# Reading a Nanobody Interface on a Halobacterial Output Domain-Containing Protein

One aspartate on this target faces two positive charges from the binder at once, while much of the remaining contact is greasy. The target is a Halobacterial output domain-containing protein, and the sequence shown may be one domain of it. The binder is a nanobody, numbered straight along its chain. Everything below, structures and outcomes alike, is computed by a model; nothing is measured.

Target sequence: MSDGPGRSRDATPISVALPEAVAAAKGVDVLSLPPLSTEVDLEALDDLVESSGDELRISFDIRGLRIEVAGDGSVRVE

Starting nanobody sequence: QVQLQESGGGLVQAGGSLRLSCAASGSISSITPMGWYRQAPGKQREFVAISLGLVIVYAGSVKGRFTISRDNAKNTVYLQMNSLEPEDTAVYYCNVRLGGRKYWGQGTQVTVSA

Computed backbone of the complex, before any changes:
């Protein structure tokens, strides 16, 4: 069921879900992460996902992690 | 305010290549999102590729064929389009997001003939 990101796919913005996923993958508290906003415009990422259809599938690398984001907003770290 | 000027569109045969450019005026940073969307006749505008700072994202339909790059000294984003297919025919729009606003170019036509 929630085998990837560990949260619902319906309401959490990517700007919130991504830092949490990165922190979890690194085994640290999200508040101790250096801000991702210095490397990526998180509001633009939110907008891309929100304005795209459910068929959107994107992947990218950040902080040494591969991230997958689906059109429903789900975030998965590999 | 940001003003955008696209160039590089045209007619090309299937399998061919084109390189689009979009120069942005105004104060933008190396992490200001710059990218490309496209709109084919009778379809909604769709995402193609975007540079979100150090993160680069592609739509699945163009991954491996298109490459986005940017020259921050010139505030310019490029889209190298290889292995073009007739389904890539569209007006291509440059997009910049700054200060919570989206800025769009006027578009450049790309036509891929069979």
């Amino acid at each position: 069921m929630s085998d990837g990101p560990g949260r619902s796919r319906d309401a959490t913005p990517i700007s919130v879900a991504l830092p949490e996923a990165v922190a979890a993958a690194k085994g640290v508290d999200v508040l101790s992460l250096p801000p991702l906003s210095t490397e990526v415009d998180l509001e633009a990422l939110d907008d891309l996902v929100e304005s795209s259809g459910d068929e959107l599938r994107i992947s990218f690398d950040i902080r040494g992690l591969r991230i997958e984001v689906a059109g429903d907003g789900s975030v998965r770290v590999e | 305010q940001v003003q955008l000027q696209e160039s590089g569109g045209g007619l090309v045969q299937a399998g061919g290549s084109l390189r689009l450019s979009c120069a942005a005026s105004g104060s933008i940073s190396s992490i200001t999102p710059m990218g490309w969307y496209r709109q084919a006749p009778g379809k909604q505008r769709e995402f193609v590729a975007i540079s979100l700072g150090l993160v680069i994202v592609y739509a699945g339909s163009v991954k491996g064929r298109f490459t986005i790059s940017r020259d921050n000294a010139k505030n310019t984003v490029y889209l190298q389009m290889n292995s073009l297919e007739p389904e890539d025919t569209a007006v291509y729009y440059c997009n910049v997001r700054l200060g919570g606003r989206k800025y769009w170019g006027q578009g450049t036509q790309v036509t891929v003939s069979a």

The aspartate is target D47, on a helix, and binder R97 and K102 from CDR3 both form salt bridges with it. Binder CDR2 supplies most of the rest: L52 sits on target V40 and L45, V55 and V57 reach strand residues such as F60, and L54 pairs with E39. Binder P33 (CDR1) rests on D41, and framework F47 on L48. Each step changes the parent sequence, meaning the best design so far.

## Step 1: R97->N

Problem: Binder R97, in CDR3, lies against target A44 and D47 and forms a salt bridge with D47. Asparagine is shorter and uncharged. Real talk, is R97->N bad news for binding?

Solution: No, it's neutral news: predicted binding is about the same, and the parent sequence stays. N97 keeps only a light touch on A44. The likely reason is that K102 still offers D47 a positive charge.

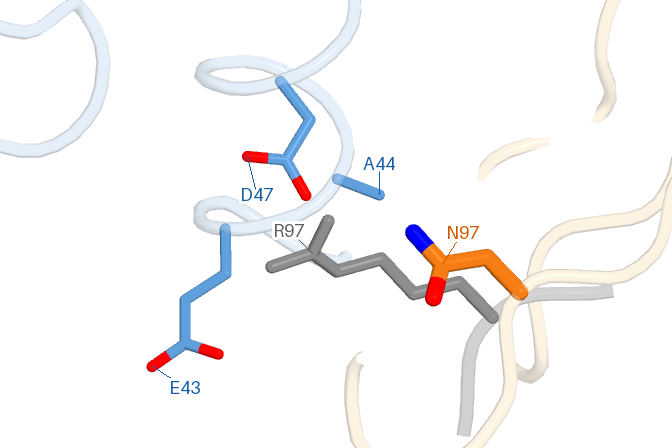
Binder R97->N, with the old side chain in gray, the new one in orange, and target E43, A44 and D47 in blue. The close-ups each come from a single predicted structure, whose polar contacts are dashed; some don't hold up in repeat predictions, and the text doesn't count them.

## Step 2: Y58->L

Problem: Binder Y58, late in CDR2, lightly touches target R57 and I58. Leucine drops the aromatic ring and the hydroxyl. Does the Y58->L variant represent an improvement in binding to the target?

Solution: No; predicted binding is neither better nor worse, so Y58 stays. L58 makes the same light contacts and adds a slight one with S59. Leucine is probably greasy and bulky enough to stand in for tyrosine here.

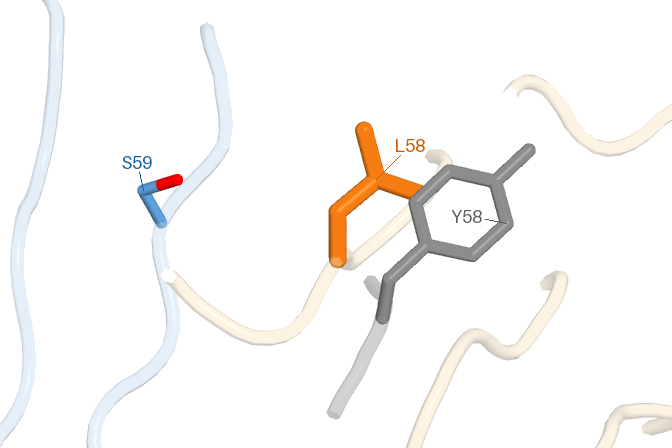
Binder Y58->L beside target S59.

## Step 3: I56->L

Problem: Binder I56, in CDR2, grazes target S59 and F60. Leucine has the same atoms in a different branching. Could I56->L weaken the interaction with the target?

Solution: Unlikely; it is predicted to strengthen it, and L56 joins the parent sequence. The new side chain grazes the same two residues, so the contacts don't explain the gain.

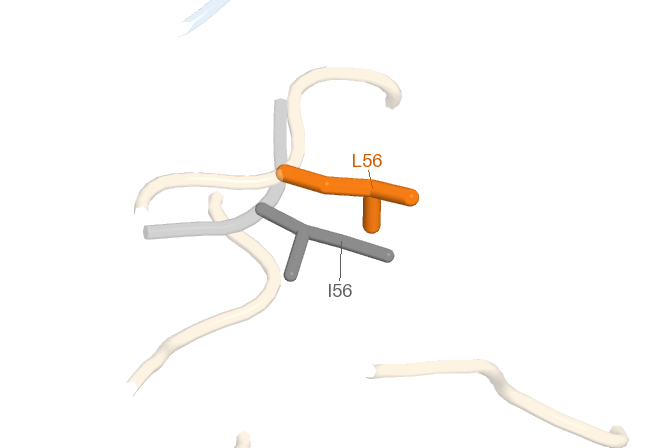
Binder I56->L, with no target residue close enough to be drawn.

## Step 4: V57->L

Problem: Binder V57, in CDR2, sits against target I58 and F60 on a strand. Leucine is greasy too, but larger. Is V57->L expected to be affinity-enhancing or affinity-reducing?

Solution: Expected to be reducing, and by a large margin; V57 stays. L57 still meets I58 and F60, and binder L52 even gains contact with D41. Perhaps the extra size is poorly accommodated, though the contacts alone don't show it.

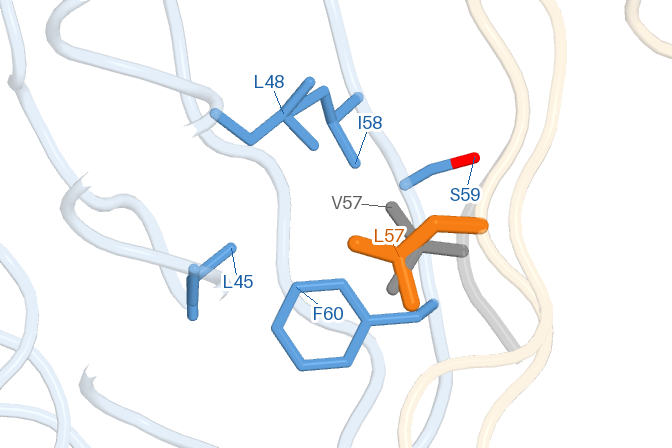
Binder V57->L among target L45, L48, I58, S59 and F60.

## Step 5: P33->V

Problem: Binder P33, in CDR1, rests on target D41. Valine is similar in size but lacks proline's ring. With respect to the target, does the P33->V variant bind more tightly than the parent sequence?

Solution: No; binding is predicted to be weaker, and P33 stays. V33 still rests on D41, while binder T32 gains a hydrogen bond to D41 and L52 gains a backbone-to-backbone one. Those additions should help, if anything, so the contacts leave the loss unexplained.

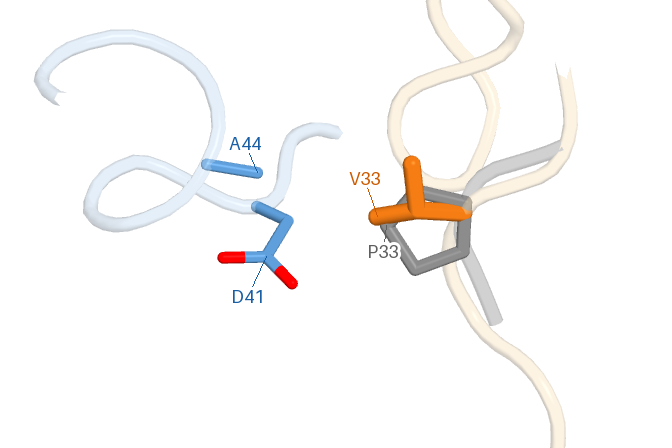
Binder P33->V near target D41 and A44.

## Step 6: V55->T

Problem: Binder V55, at the heart of CDR2, touches target E39, V40, F60 and I62, and its backbone hydrogen-bonds with the backbone of E39. Threonine is close in size but carries a hydroxyl. Real talk, is V55->T bad news for binding?

Solution: No, good news: predicted binding rises, and T55 joins the parent sequence. The backbone pairing stays, the side chain adds a hydrogen bond to the backbone of E39, and contact with V40 and F60 survives, though I62 is let go. The added polar bond likely outweighs the lost greasy contact.

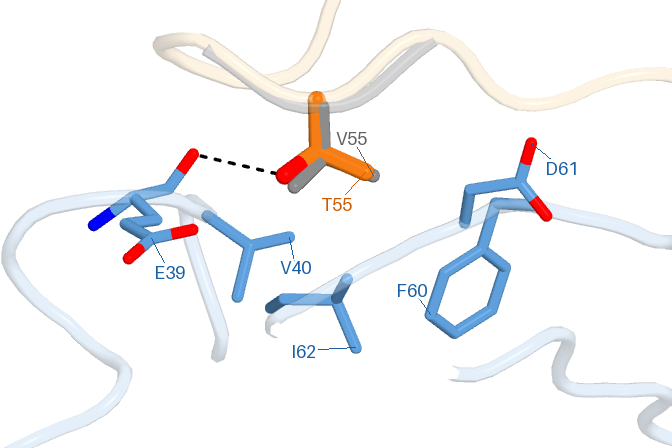
Binder V55->T with target E39, V40, F60, D61 and I62.

## Step 7: L54->N

Problem: Binder L54, in CDR2, lies on target E39 and pairs with it backbone to backbone. Asparagine is polar where leucine is greasy. Does the L54->N variant represent an improvement in binding to the target?

Solution: No; predicted binding is neither better nor worse, and L54 stays. N54 keeps both contacts with E39, while binder K63 loses a hydrogen bond to S59. Since the backbone pairing doesn't depend on the side chain, this position may tolerate either kind.

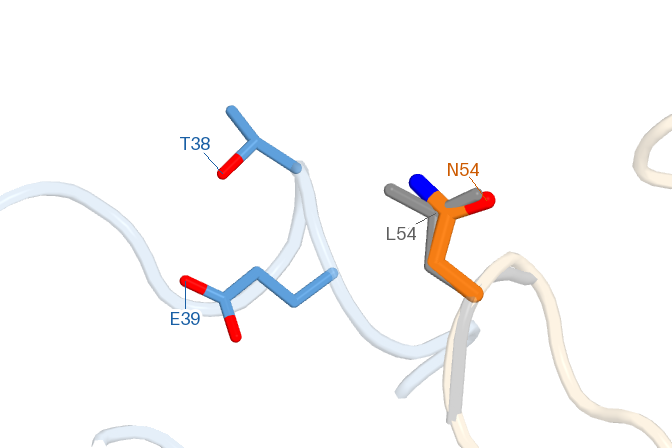
Binder L54->N beside target T38 and E39.

## Step 8: Y58->N

Problem: Binder Y58 now pairs backbone to backbone with target S59. Asparagine is smaller and polar. Could Y58->N weaken the interaction with the target?

Solution: Yes, it likely weakens it, with a large predicted drop; Y58 stays. The backbone pairing remains, but binder K63 loses its hydrogen bond to S59 and its contact there. The same hydrogen bond vanished in the L54 swap at no predicted cost, so the missing greasy bulk at 58 is the likelier culprit.

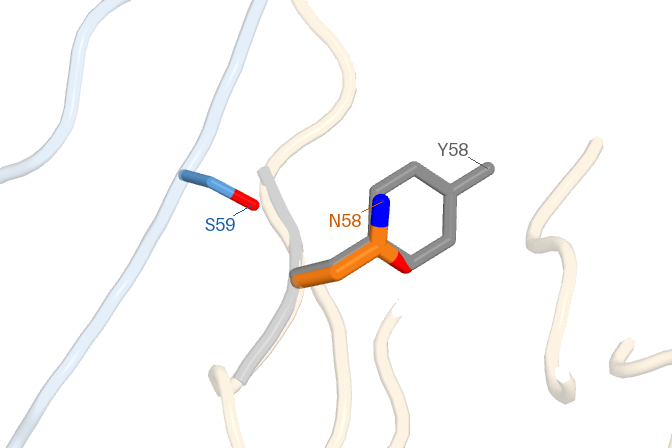
Binder Y58->N beside target S59.

## Step 9: Y58->F

Problem: Position 58 again, with Y58 paired backbone to backbone with target S59. Phenylalanine keeps the ring and removes only the hydroxyl. Is Y58->F expected to be affinity-enhancing or affinity-reducing?

Solution: Expected to be neither; Y58 stays. F58 keeps the pairing. Elsewhere, binder K102 gains a hydrogen bond to S51 and P33 loses its contact with D41. The tyrosine hydroxyl apparently matters little.

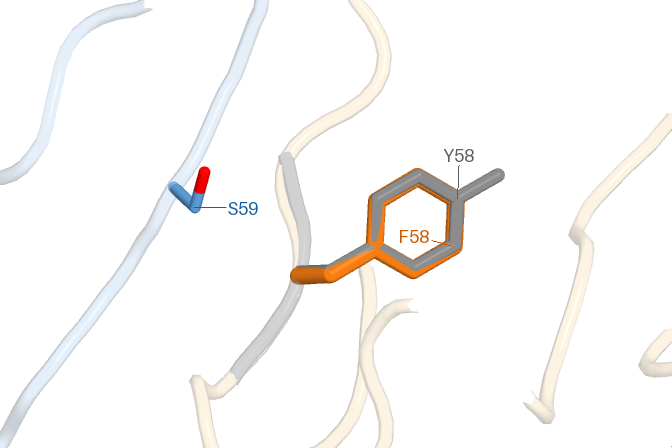
Binder Y58->F beside target S59.

## Step 10: L52->I

Problem: Binder L52, in CDR2, nestles against target V40, A44 and L45. Isoleucine is equally greasy but branches closer to the backbone. With respect to the target, does the L52->I variant bind more tightly than the parent sequence?

Solution: No; binding is predicted to be far weaker, and L52 stays. I52 keeps all three contacts and adds D41, so lost contact isn't the cause. Side-chain shape may be what matters.

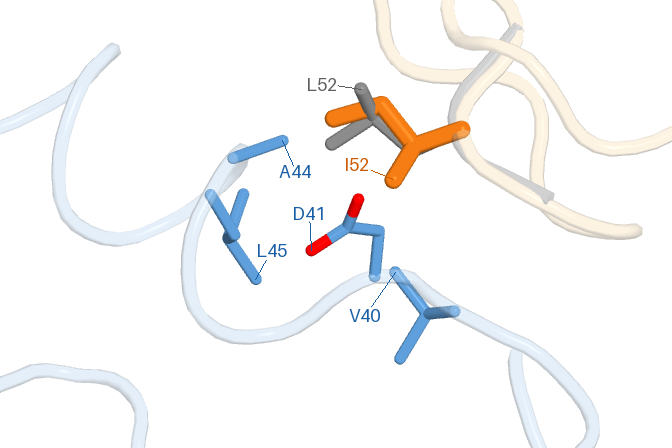
Binder L52->I with target V40, D41, A44 and L45.

## Step 11: G53->L

Problem: Binder G53, in CDR2, has no side chain and only brushes target E39 and D41. Leucine brings a sizeable greasy one. Real talk, is G53->L bad news for binding?

Solution: No, good news: predicted binding rises, and L53 joins the parent sequence. L53 settles against T38, E39 and V40. Binder K102 also gains a hydrogen bond to S51 and P33 loses contact with D41, but the same pair of changes came with the neutral Y58->F, so the new leucine contact is the likelier source.

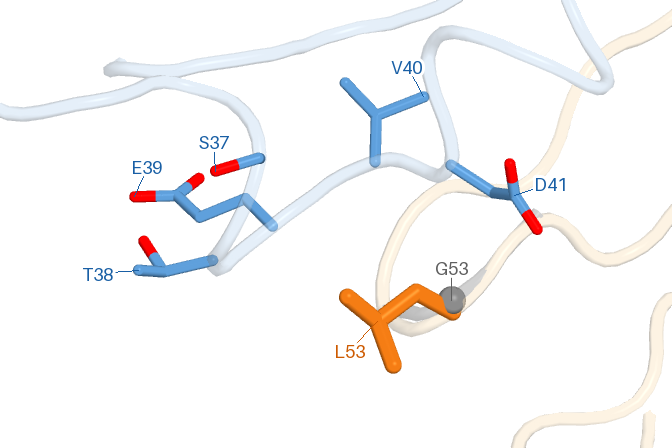
Binder G53->L with target S37, T38, E39, V40 and D41.

## Step 12: L52->G

Problem: Binder L52 still lies against target V40, A44 and L45. Glycine removes the whole side chain. Does the L52->G variant represent an improvement in binding to the target?

Solution: No, a regression, and a large one by prediction; L52 stays. The model doesn't settle on a reliable placement, so no new contacts can be read. Losing the greasy side chain is the probable reason.

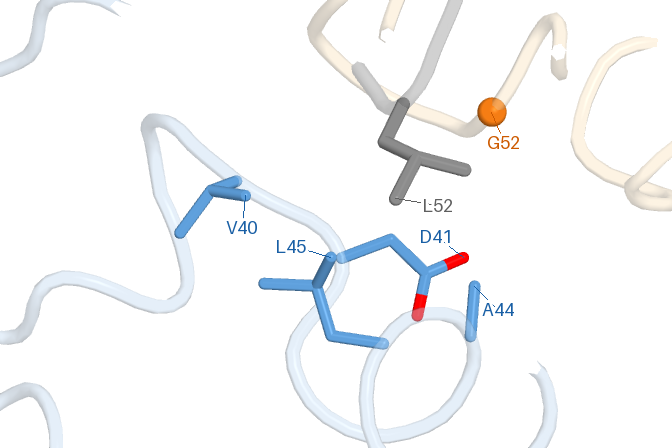
Binder L52->G with target V40, D41, A44 and L45.

## Step 13: L52->Y

Problem: The same L52, against the same target V40, A44 and L45, now becomes a large aromatic residue with a hydroxyl. Could L52->Y weaken the interaction with the target?

Solution: Yes, it likely weakens it, again with a large predicted drop; L52 stays. The modelled placement is too uncertain to read contacts from. Tyrosine may simply be too big for this spot.

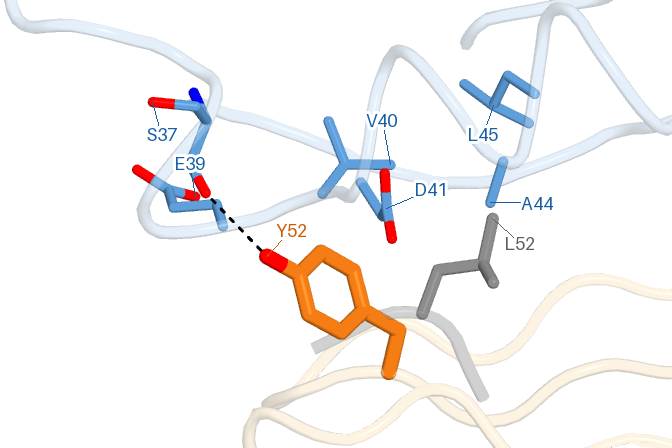
Binder L52->Y with target S37, E39, V40, D41, A44 and L45.

## Step 14: T55->W

Problem: Binder T55 hydrogen-bonds to the backbone of target E39 through both its own backbone and its side chain, and touches V40 and F60. Tryptophan is far larger. Is T55->W expected to be affinity-enhancing or affinity-reducing?

Solution: Expected to be strongly reducing; T55 stays. W55 reaches more of the target, meeting L18, L36, E39, V40, F60 and I62 and hydrogen-bonding to E39, while binder L52 loses A44. More contact doesn't mean better predicted binding; the bulk probably disturbs its neighbors.

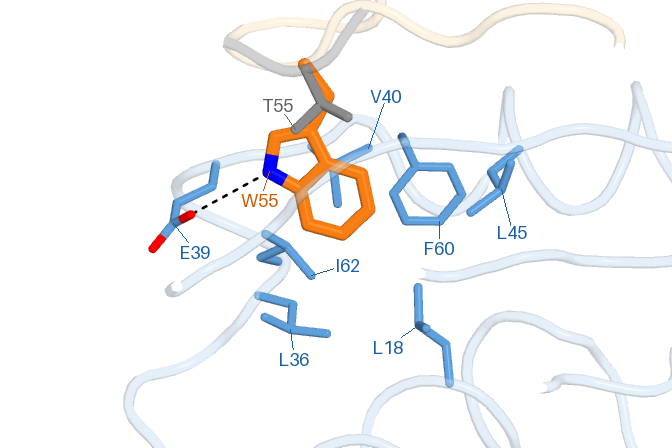
Binder T55->W with target L18, L36, E39, V40, L45, F60 and I62.

## Step 15: P33->A

Problem: Binder P33 now only skims target D41 and A44. Alanine is smaller. With respect to the target, does the P33->A variant bind more tightly than the parent sequence?

Solution: No; binding is predicted to be weaker, and P33 stays. A33 holds no steady contact with the target. Binder T32 gains a hydrogen bond to D41, and K102 loses its bond to S51. The smaller side chain may be part of the reason, but valine, which kept its contact, also fell short.

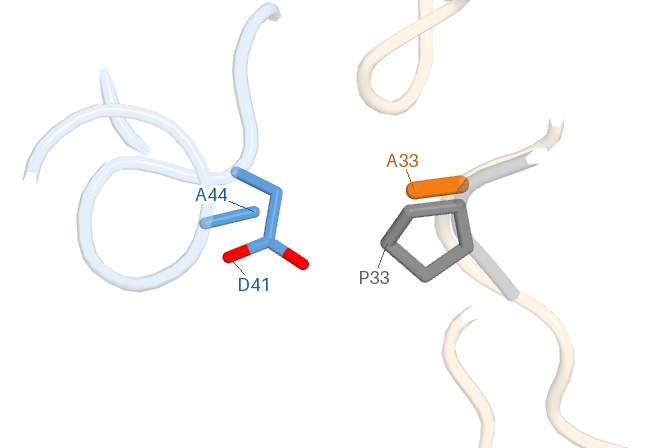
Binder P33->A near target D41 and A44.

## Step 16: L53->R

Problem: Binder L53 lies against target T38, E39 and V40. Arginine is long and positively charged. Real talk, is L53->R bad news for binding?

Solution: No, it's neutral news: predicted binding is about the same, and L53 stays. R53 keeps those contacts and its side chain hydrogen-bonds to the backbone of S37. Binder R97 gains contact with D47, while K102 loses its bond to S51. Arginine's reach and charge near E39 probably make up for leucine's greasiness.

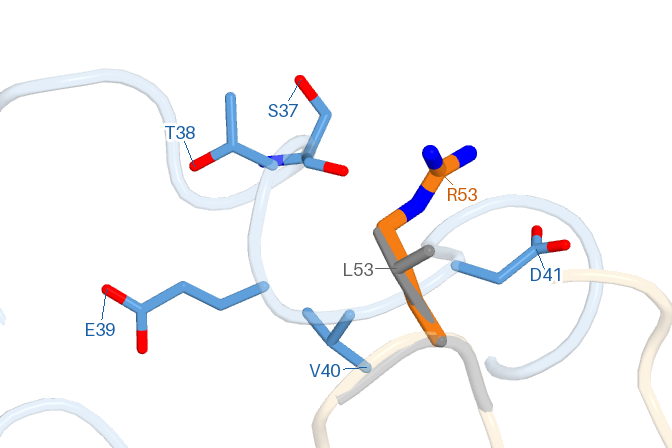
Binder L53->R with target S37, T38, E39, V40 and D41.

## Step 17: L52->V

Problem: Binder L52 is once more against target V40, A44 and L45. Valine is greasy but one carbon shorter. Does the L52->V variant represent an improvement in binding to the target?

Solution: No, a regression, and a large one by prediction; L52 stays. The model gives no dependable placement, so the new contacts are unknown. Valine is probably too short to fill leucine's place.

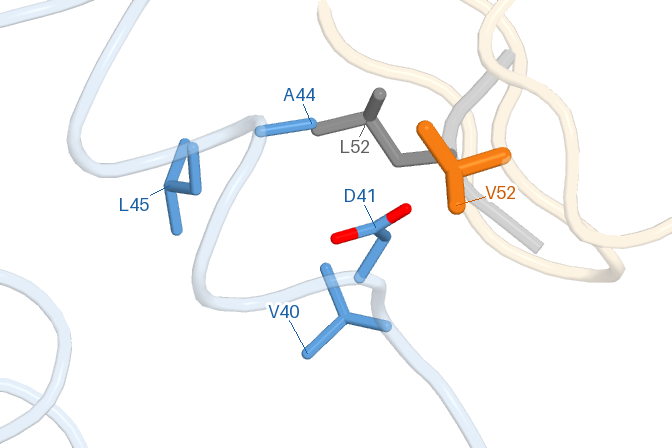
Binder L52->V, laid onto the earlier design's pose, with target V40, D41, A44 and L45.

## The Final Design

The best design carries I56->L, V55->T and G53->L, and is predicted to bind far better than the start.

Final nanobody sequence: QVQLQESGGGLVQAGGSLRLSCAASGSISSITPMGWYRQAPGKQREFVAISLLLTLVYAGSVKGRFTISRDNAKNTVYLQMNSLEPEDTAVYYCNVRLGGRKYWGQGTQVTVSA

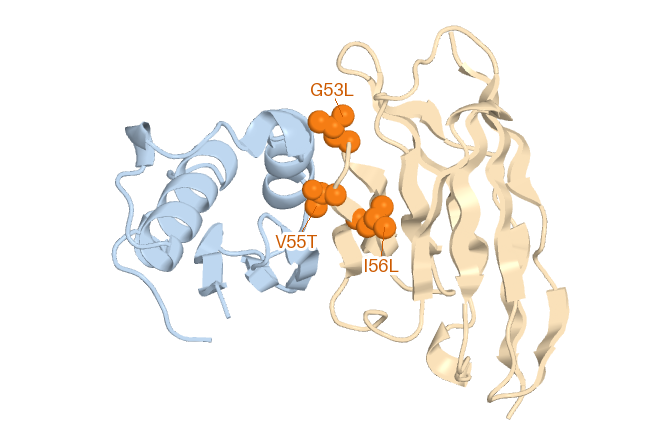
The whole final complex, target in pale blue and binder in pale orange, with the side chains that differ from the start as orange spheres.

## What This Target Wants from a Binder

The predictions favor a CDR2 that fits closely. Position 52 is the strictest: leucine against target V40, A44 and L45, with isoleucine, valine, glycine and tyrosine all far worse. Position 57 favors valine over leucine beside I58 and F60.

At 55, the predictions favor a small side chain that can hydrogen-bond to the backbone of E39, so threonine over valine, and tryptophan is one to avoid. At 53, a side chain that covers T38, E39 and V40 beats bare glycine, and leucine and arginine do about equally well. Leucine is favored at 56, for reasons the contacts don't reveal.

Position 58 accepts tyrosine, phenylalanine or leucine, but small, polar asparagine is best avoided. Position 54 takes leucine or asparagine, perhaps because its backbone does the pairing with E39. Proline is favored at 33 over valine and alanine, without a clear cause.

Near D47, arginine at 97 looks dispensable while K102 is present; K102 itself was never varied, nor was F47, so their importance is only suggested by their contacts. The broader lesson is that fit counts for more than the amount of contact: several swaps kept or gained contacts and were still predicted to bind worse.